A nanobody against FliT, one step at a time

The starting design was a nanobody set against the helices of FliT, a flagella biosynthesis regulatory protein from Yersiniaceae.

Starting nanobody: QVQLQESGGGLVQAGGSLRLSCTTSGFTDNTRSDSWFRQAPGEEREFVGAIYRRFGFRDYADSVKGRFTISRDNAKNTFYLQMNSLKTEDTAVYYCAAKTPGSKSPSEGADYWGQGTQVTVSS

FliT target: MDRHPHLITAYQQILTLSEQMLGLARQEQWPELVELEVSYAKAVEQTAALPVNDGVPDQVQETIRRMLARILDNESQVKQLLNARMDKLAELIGNTGRKKDLHHAYGKFDGQYTMLQGDPQ

The predicted pose of the binder on its target:
């Protein structure tokens, strides 16, 4: 009855990548995070093209739901860590400059990857 | 300000079809899920289905699975509920909703709500 092992494997890959990205963010390994985000964005794009409604058993649907909850929570934590770093750097520059200039530089970094889409307002 | 606005409700005969729309504004990121709930008179609000914006995963309540389809049009900031093979028990006020990421799934609730649109299915 599990006719969708490819679908579960695809979401598991995204989950694994999101966990690795959270670890890198916690260790402040930003260049490694940027590299990993490319793989993450590709995995998300490939999975988003798959139809998940037709023929998906309830157990598969629940499994994917659970993985997505974790993926989104990991993304939220990575975003929070990145925002905290940007705020800290802006605070240092704000004593001598403008937060906009720092945020603009990090905005290019943030805007290249799906996990980090959008700027804090 | 975050806003959600439903449209497309109305009266339809059993076995018929209806499409609801939800126009959204004021959101600043794409990590949320978009969902539909419904509430019949004297009953609690019931989850109908959800779509996770970036992943395209669609989740449905057992009572509507196979009959209802959620879709979205990012260019119009709109998501839809296509309701086919309608039954009299589908009669309810339908709410569009959105949930930011967290420990609870969209089936358990939402952070933002529309005003609701009435759907009445007659026999």
């Amino acid at each position: 009855m599990d006719r969708h092992p490819h679908l579960i494997t695809a979401y598991q890959q995204i989950l694994t990548l999101s966990e690795q990205m959270l670890g890198l963010a916690r260790q402040e390994q930003w260049p490694e995070l940027v590299e990993l985000e490319v793989s993450y964005a590709k995995a998300v794009e490939q999975t988003a093209a798959l139809p998940v409604n037709d023929g998906v058993p309830d157990q598969v649907q629940e499994t994917i739901r659970r993985m997505l909850a974790r993926i989104l929570d990991n993304e939220s934590q990575v975003k929070q860590l990145l925002n905290a770093r940007m705020d800290k750097l802006a605070e240092l520059i704000g004593n001598t400059g403008r937060k906009k200039d720092l945020h603009h530089a990090y905005g290019k970094f943030d805007g290249q990857y799906t996990m980090l889409q959008g700027d804090p307002q | 300000q975050v806003q959600l606005q439903e449209s497309g409700g109305g009266l339809v005969q059993a076995g018929g079809s209806l499409r609801l729309s939800c126009t959204t504004s004021g959101f600043t990121d794409n990590t949320r899920s978009d969902s539909w709930f419904r509430q019949a008179p004297g009953e609690e609000r019931e989850f109908v289905g959800a779509i996770y914006r970036r992943f395209g995963f669609r989740d449905y309540a057992d009572s509507v699975k196979g009959r209802f389809t959620i879709s979205r049009d990012n260019a119009k900031n709109t998501f839809y509920l296509q309701m086919n093979s309608l039954k009299t028990e589908d009669t309810a006020v339908y709410y569009c909703a959105a949930k930011t990421p967290g420990s609870k799934s969209p089936s358990e609730g939402a952070d933002y709500w529309g005003q609701g649109t009435q759907v009445t299915v007659s026999s």

All structures and effects of edits were inferred from computer predictions, not measured. Numbering runs sequentially along each chain and follows no antibody scheme.

The binder's CDR2 loop made most of the contacts. Its Tyr52, Phe55 and Phe57 covered a hydrophobic patch around FliT's Leu68. Around them, binder residues Arg54, Asp59 and Lys65 formed salt bridges with the target's Glu75, Arg65 and Asp58, respectively. This design was the first baseline, the running best on which each step was built and against which it was judged.

The first step, D59S, replaced an aspartate that paired with FliT's Arg65 and hydrogen-bonded to its Gln61. The edit was predicted to be harmful and was dropped. Serine only grazed those residues, probably being too short for the hydrogen bond and lacking the charge for the salt bridge.

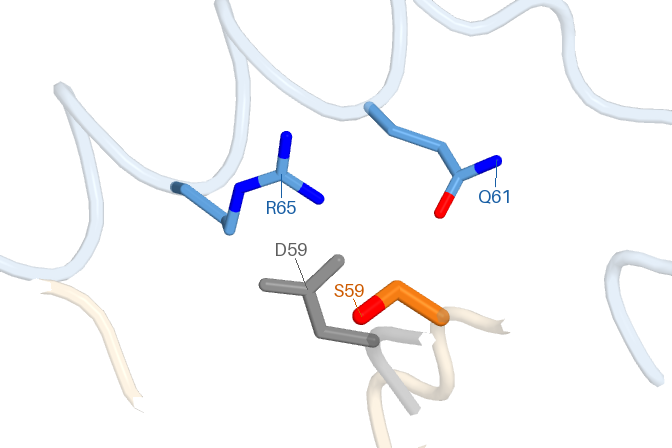
D59S beside target Gln61 and Arg65, with the old side chain gray, the new one orange and target residues blue. These views use one predicted model apiece and draw its polar contacts as dashes; the description keeps to bonds found in a majority of the models.

F55M changed the ring lying against FliT's Tyr11, Ile14, Val44, Leu68, Ile71 and Leu72. It was predicted to be harmless but no improvement, so phenylalanine stayed. Methionine lost the target's Ile71 and Leu72, kept the rest and reached Thr47, suggesting that a long, flexible hydrophobic chain could fill much the same space.

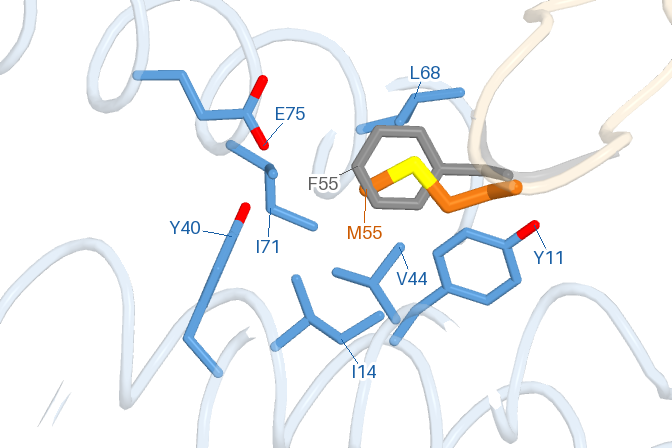
F55M among target Tyr11, Ile14, Val44, Leu68 and Ile71.

D29R+Y52I altered a CDR1 aspartate that brushed FliT's Gln117 and a tyrosine resting on its Leu68 and Leu72. The predicted effect was neutral, and neither edit was kept. Arg29 lay against the target's Pro120 and Gln121, hydrogen-bonding to the latter's backbone, while Ile52 retained only Leu68. A gain may have offset a loss, or both may have mattered little.

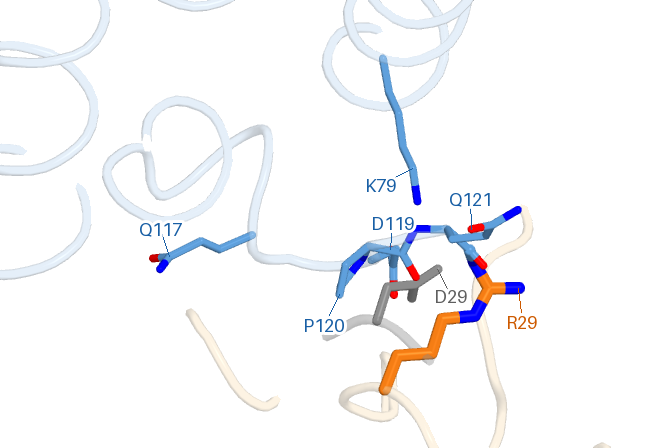
D29R near target Gln117, Pro120 and Gln121.

Y52L+R58Y changed the same tyrosine along with an arginine that skimmed FliT's Val52 and Asn53. Predicted to be harmful, the pair was discarded. Tyr58 settled against the target's Val52 and made backbone hydrogen bonds with it and Gln61, but Leu52 kept only a faint touch on Leu72. Reduced cover of the patch may have been the cost, although neither edit was tested alone.

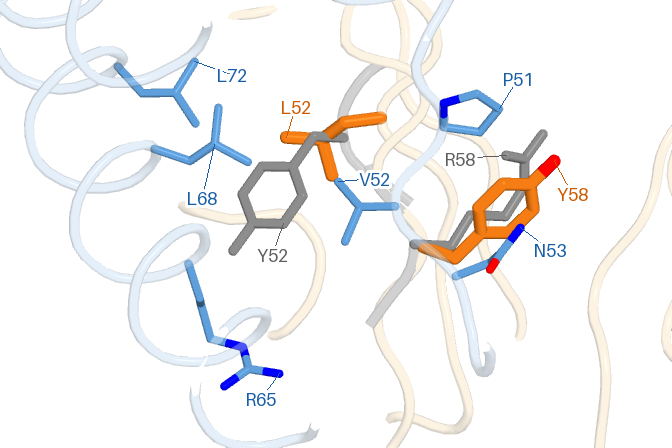
Y52L+R58Y with target Val52, Asn53, Leu68 and Leu72.

In R32N+S105L, the old CDR1 arginine had no lasting contact, and the CDR3 serine just reached FliT's Arg65. This step was predicted to be helpful, and both edits entered the baseline. Asn32 now met the target's Leu72, and Leu105 leaned on its Arg65 and Ala69. Extra packing around the core was a plausible cause, but the credit could not be assigned to either edit.

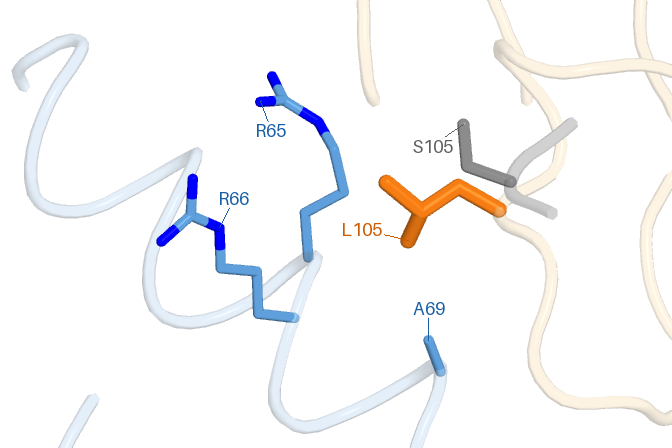
S105L beside target Arg65, Arg66 and Ala69.

D29S+F57Y replaced an aspartate with no regular partner and a ring touching FliT's Asn53, Gln61, Ile64 and Leu68. The pair came out as harmless in the prediction, leaving the baseline unchanged. Ser29 stayed free, Tyr57 lay against the target's Tyr11, Ile64 and Leu68, and binder Arg58 lost a backbone hydrogen bond to Gln61. Keeping an aromatic ring probably preserved the main packing.

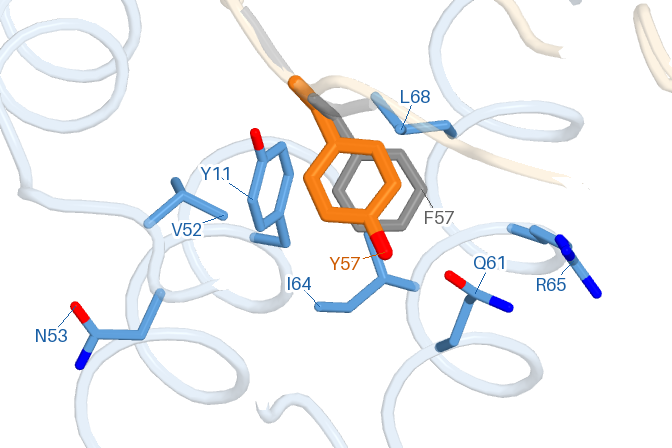
F57Y among target Tyr11, Asn53, Gln61, Ile64 and Leu68.

G102S added a small side chain where CDR3 grazed FliT's Ala69, Leu72 and Asp73. No real change was predicted, and glycine remained. Serine made the same glancing contacts, as might be expected at the rim of an interface.

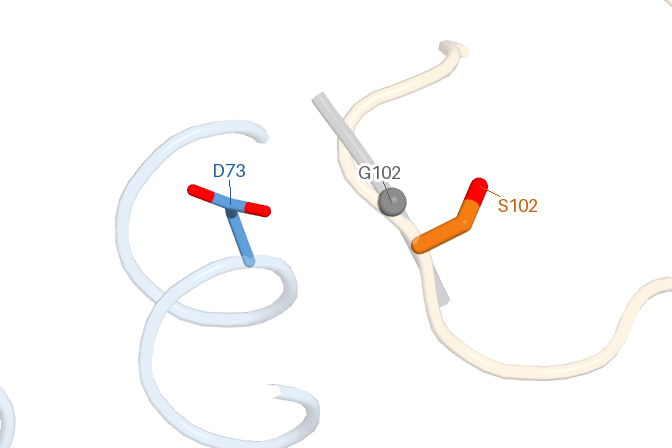
G102S near target Asp73.

F55N put an amide in place of the ring nestled among FliT's Ile14, Val44, Leu68 and their neighbors. It was predicted to be very harmful and was rejected. The binder could no longer be placed reliably, so its contacts could not be read. A small polar group presumably could not replace the buried hydrophobic surface.

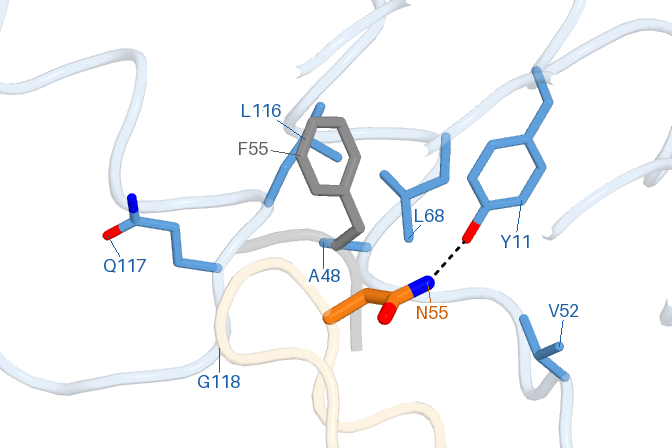
F55N with target Tyr11, Ala48, Val52 and Leu68.

R58T shortened an arginine that, in this baseline, touched FliT's Val52 and made backbone hydrogen bonds with its Asn53 and Gln61. The edit was predicted to be helpful and was carried forward with R32N+S105L. Thr58 kept only the bond to Gln61, and the binder's Phe55 and Phe57 lost the target's Tyr11 and Asn53, respectively. These contacts did not explain the gain, though threonine's preference for extended backbones may have played a part.

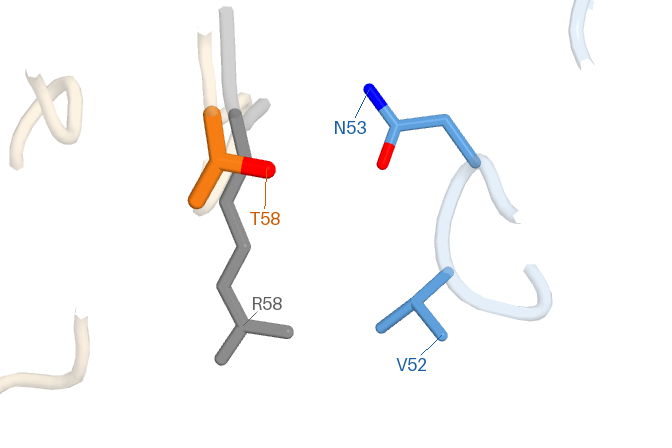
R58T beside target Val52 and Asn53.

K104S+P106D changed two CDR3 residues that had no stable contact with FliT. The prediction marked the pair as harmful, and it was set aside. Neither new residue engaged the target, but the binder shifted, and its Leu105 moved from FliT's Arg65 to Ala69 and Leu72. Losing proline's rigidity or making the loop more negative may have acted indirectly.

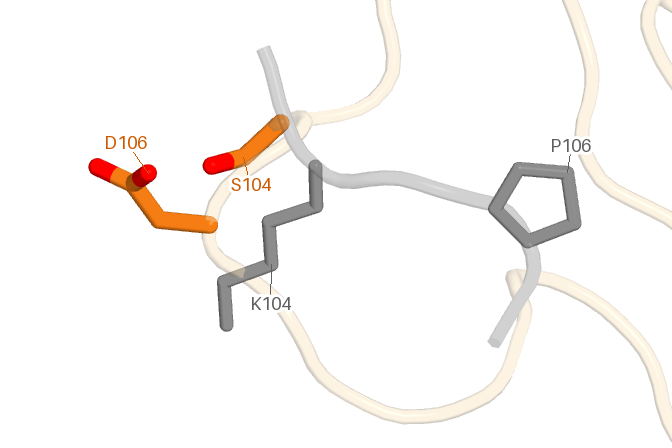
K104S+P106D, with the old binder overlaid on the new pose and no target residue near enough to draw.

N32F placed a large ring where asparagine met FliT's Leu72. This was predicted to be harmful, so asparagine stayed. Phe32 found no lasting contact, and binder Pro101 took up a place against Leu72. The ring may have been too bulky to fit, despite having a hydrophobic partner nearby.

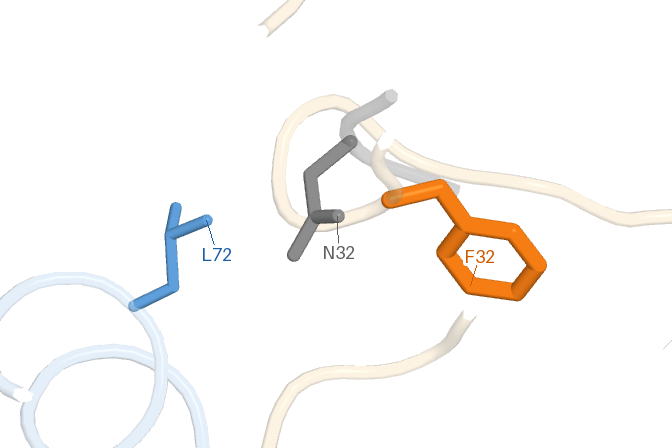
N32F near target Leu72.

G102P+K104S involved two residues that were both clear of the target in this baseline. The pair was predicted to be harmless, offered no gain and was not adopted. Both new residues also stayed clear. Since K104S was tolerated here, P106D became the likelier culprit in K104S+P106D.

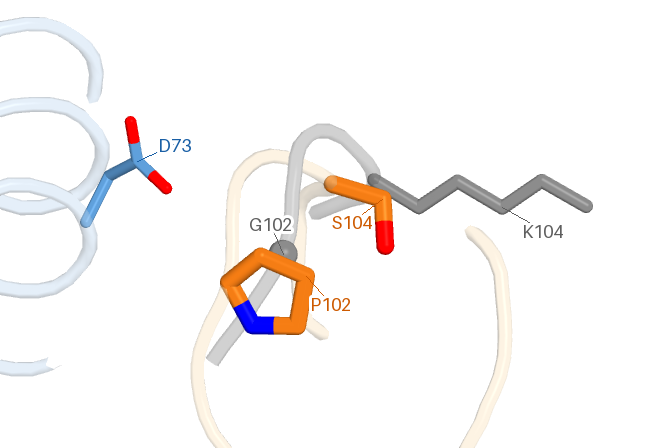
G102P+K104S with target Asp73.

D29Y enlarged an aspartate that now lightly touched FliT's Lys79. Its predicted effect was neutral, and the baseline stood. Tyr29 reached the target's Pro120, so, as with arginine earlier, contact with the end of the FliT chain seemed to add little.

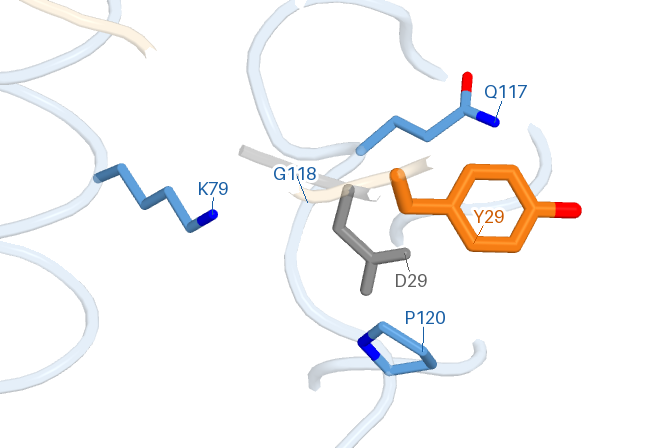
D29Y near target Lys79, Gln117 and Pro120.

F55I substituted a branched side chain for the ring contacting FliT's Ile14, Val44, Leu68, Ile71 and Leu72. Predicted to be severely harmful, it was dropped. The binder moved, leaving Ile55 against only the target's Tyr11 and Thr47. Binder Arg54 lost its salt bridge, and Asn32 its packing. Given that methionine was tolerated, the site apparently needed reach and a suitable shape as well as hydrophobicity.

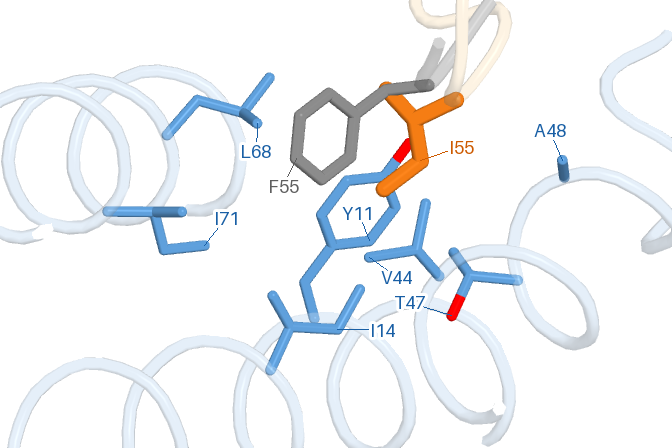
F55I among target Tyr11, Ile14, Val44, Thr47 and Leu68.

F57Y+T58N altered the ring lying on FliT's Gln61, Ile64, Arg65 and Leu68, and the threonine with a backbone hydrogen bond to Gln61. The combination was predicted to be very harmful and was not kept. In a shifted pose, Tyr57 hydrogen-bonded to the backbone of the target's Gln61, Asn58 scarcely reached that residue, and binder Lys65 came near the like-charged Arg65 of FliT. Tyr57 had been tolerated beside Arg58, so suspicion fell on Asn58 or on the pairing.

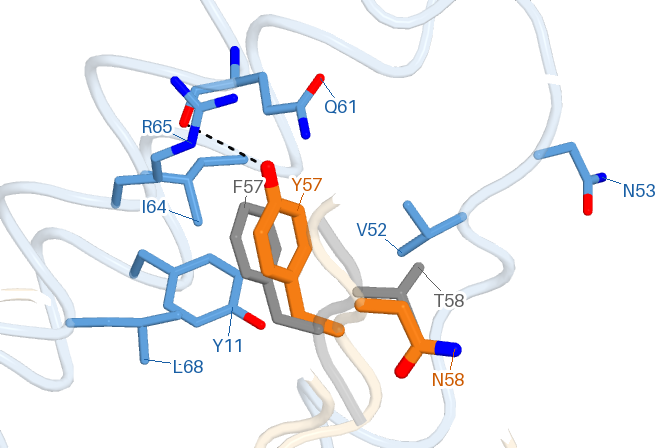
F57Y+T58N with target Gln61, Ile64, Arg65 and Leu68.

R54Y+P101L replaced the arginine paired with FliT's Glu75 and a proline resting on its Ser76. A strongly harmful effect was predicted, and both edits were discarded. No dependable pose emerged. Loss of the salt bridge was a plausible cause, but a reshaped CDR3 could also have contributed.

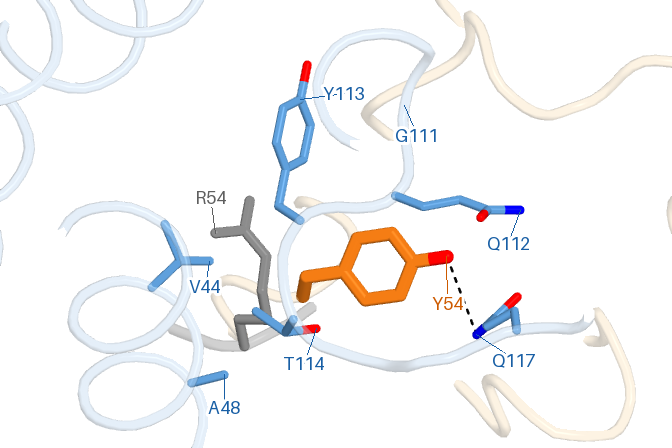
R54Y with target Val44, Ala48, Gln112 and Tyr113.

R54T+F57S put small polar residues in place of that same arginine and the ring over FliT's Ile64 and Leu68. This too was predicted to be very harmful, and the baseline held. The binder's placement was again uncertain. Giving up a charge pair and hydrophobic packing together probably removed too much, though their shares were unknown.

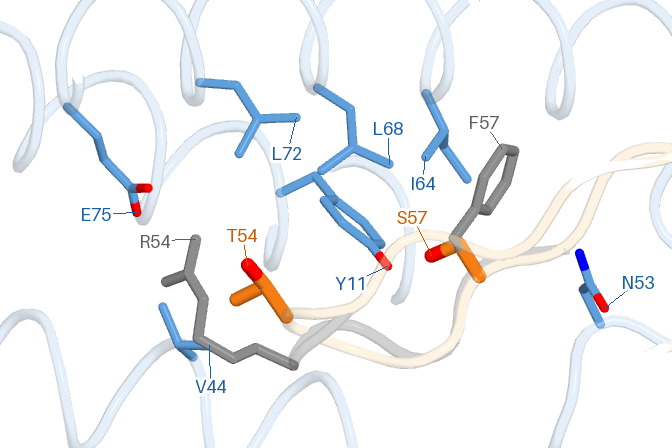
R54T+F57S overlaid on the baseline pose, with target Ile64, Leu68, Leu72 and Glu75.

F57Q+T58L exchanged that ring and the neighboring threonine, both in contact with FliT's Gln61. The step was predicted to be highly harmful and was rejected. The binder shifted, with Gln57 hydrogen-bonding to the target's Tyr11 and touching Leu68, and Leu58 making a backbone hydrogen bond with its Arg65. Binder Phe55 lost FliT's Ile71, and Asp59 lost its bond to Gln61. The new contacts apparently could not make up for the disturbed core.

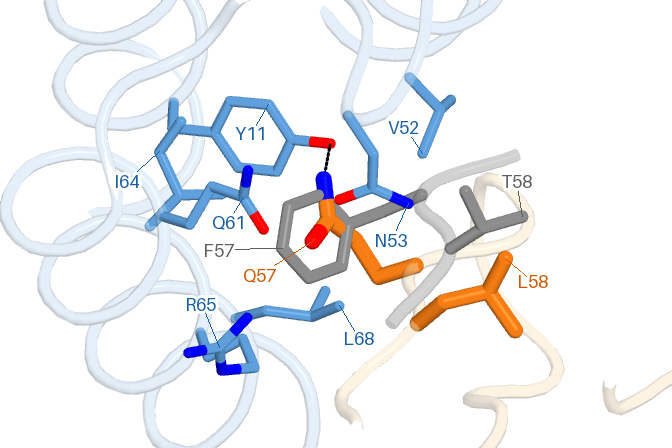
F57Q+T58L among target Tyr11, Gln61, Arg65 and Leu68.

The best design overall was R32N+R58T+S105L. It was predicted to be far better than the start, with moderate confidence in its modelled interface.

Final nanobody: QVQLQESGGGLVQAGGSLRLSCTTSGFTDNTNSDSWFRQAPGEEREFVGAIYRRFGFTDYADSVKGRFTISRDNAKNTFYLQMNSLKTEDTAVYYCAAKTPGSKLPSEGADYWGQGTQVTVSS

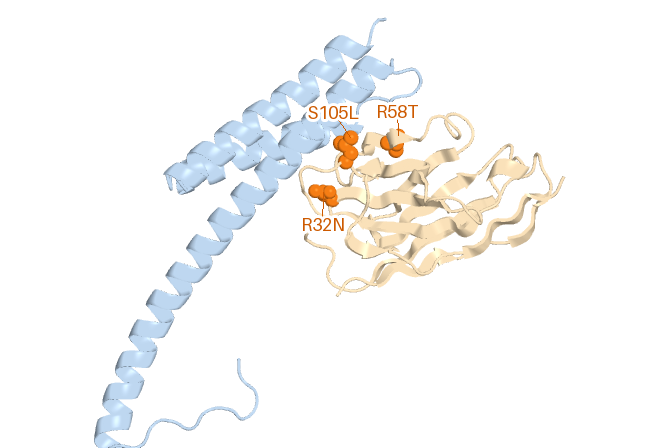
The final complex, with FliT pale blue, the binder pale orange and the side chains changed by R32N+R58T+S105L as orange spheres.

The predictions favored a binder that covered FliT's hydrophobic patch around Leu68 with large CDR2 side chains: phenylalanine or methionine at 55, an aromatic ring at 57, and tyrosine at 52, where isoleucine was tolerated in one pair. They also favored complementary charges around the patch, most clearly Asp59 opposite the target's Arg65 and probably Arg54 opposite its Glu75. Threonine was preferred at binder position 58, and Asn32 and Leu105 helped as a pair, while positions 29, 102 and probably 104 mattered little. The changes to avoid were asparagine or isoleucine at 55, serine at 59, a bulky ring at 32 and, judging from paired edits only, loss of the ring at 57, the charge at 54 or the proline at 106.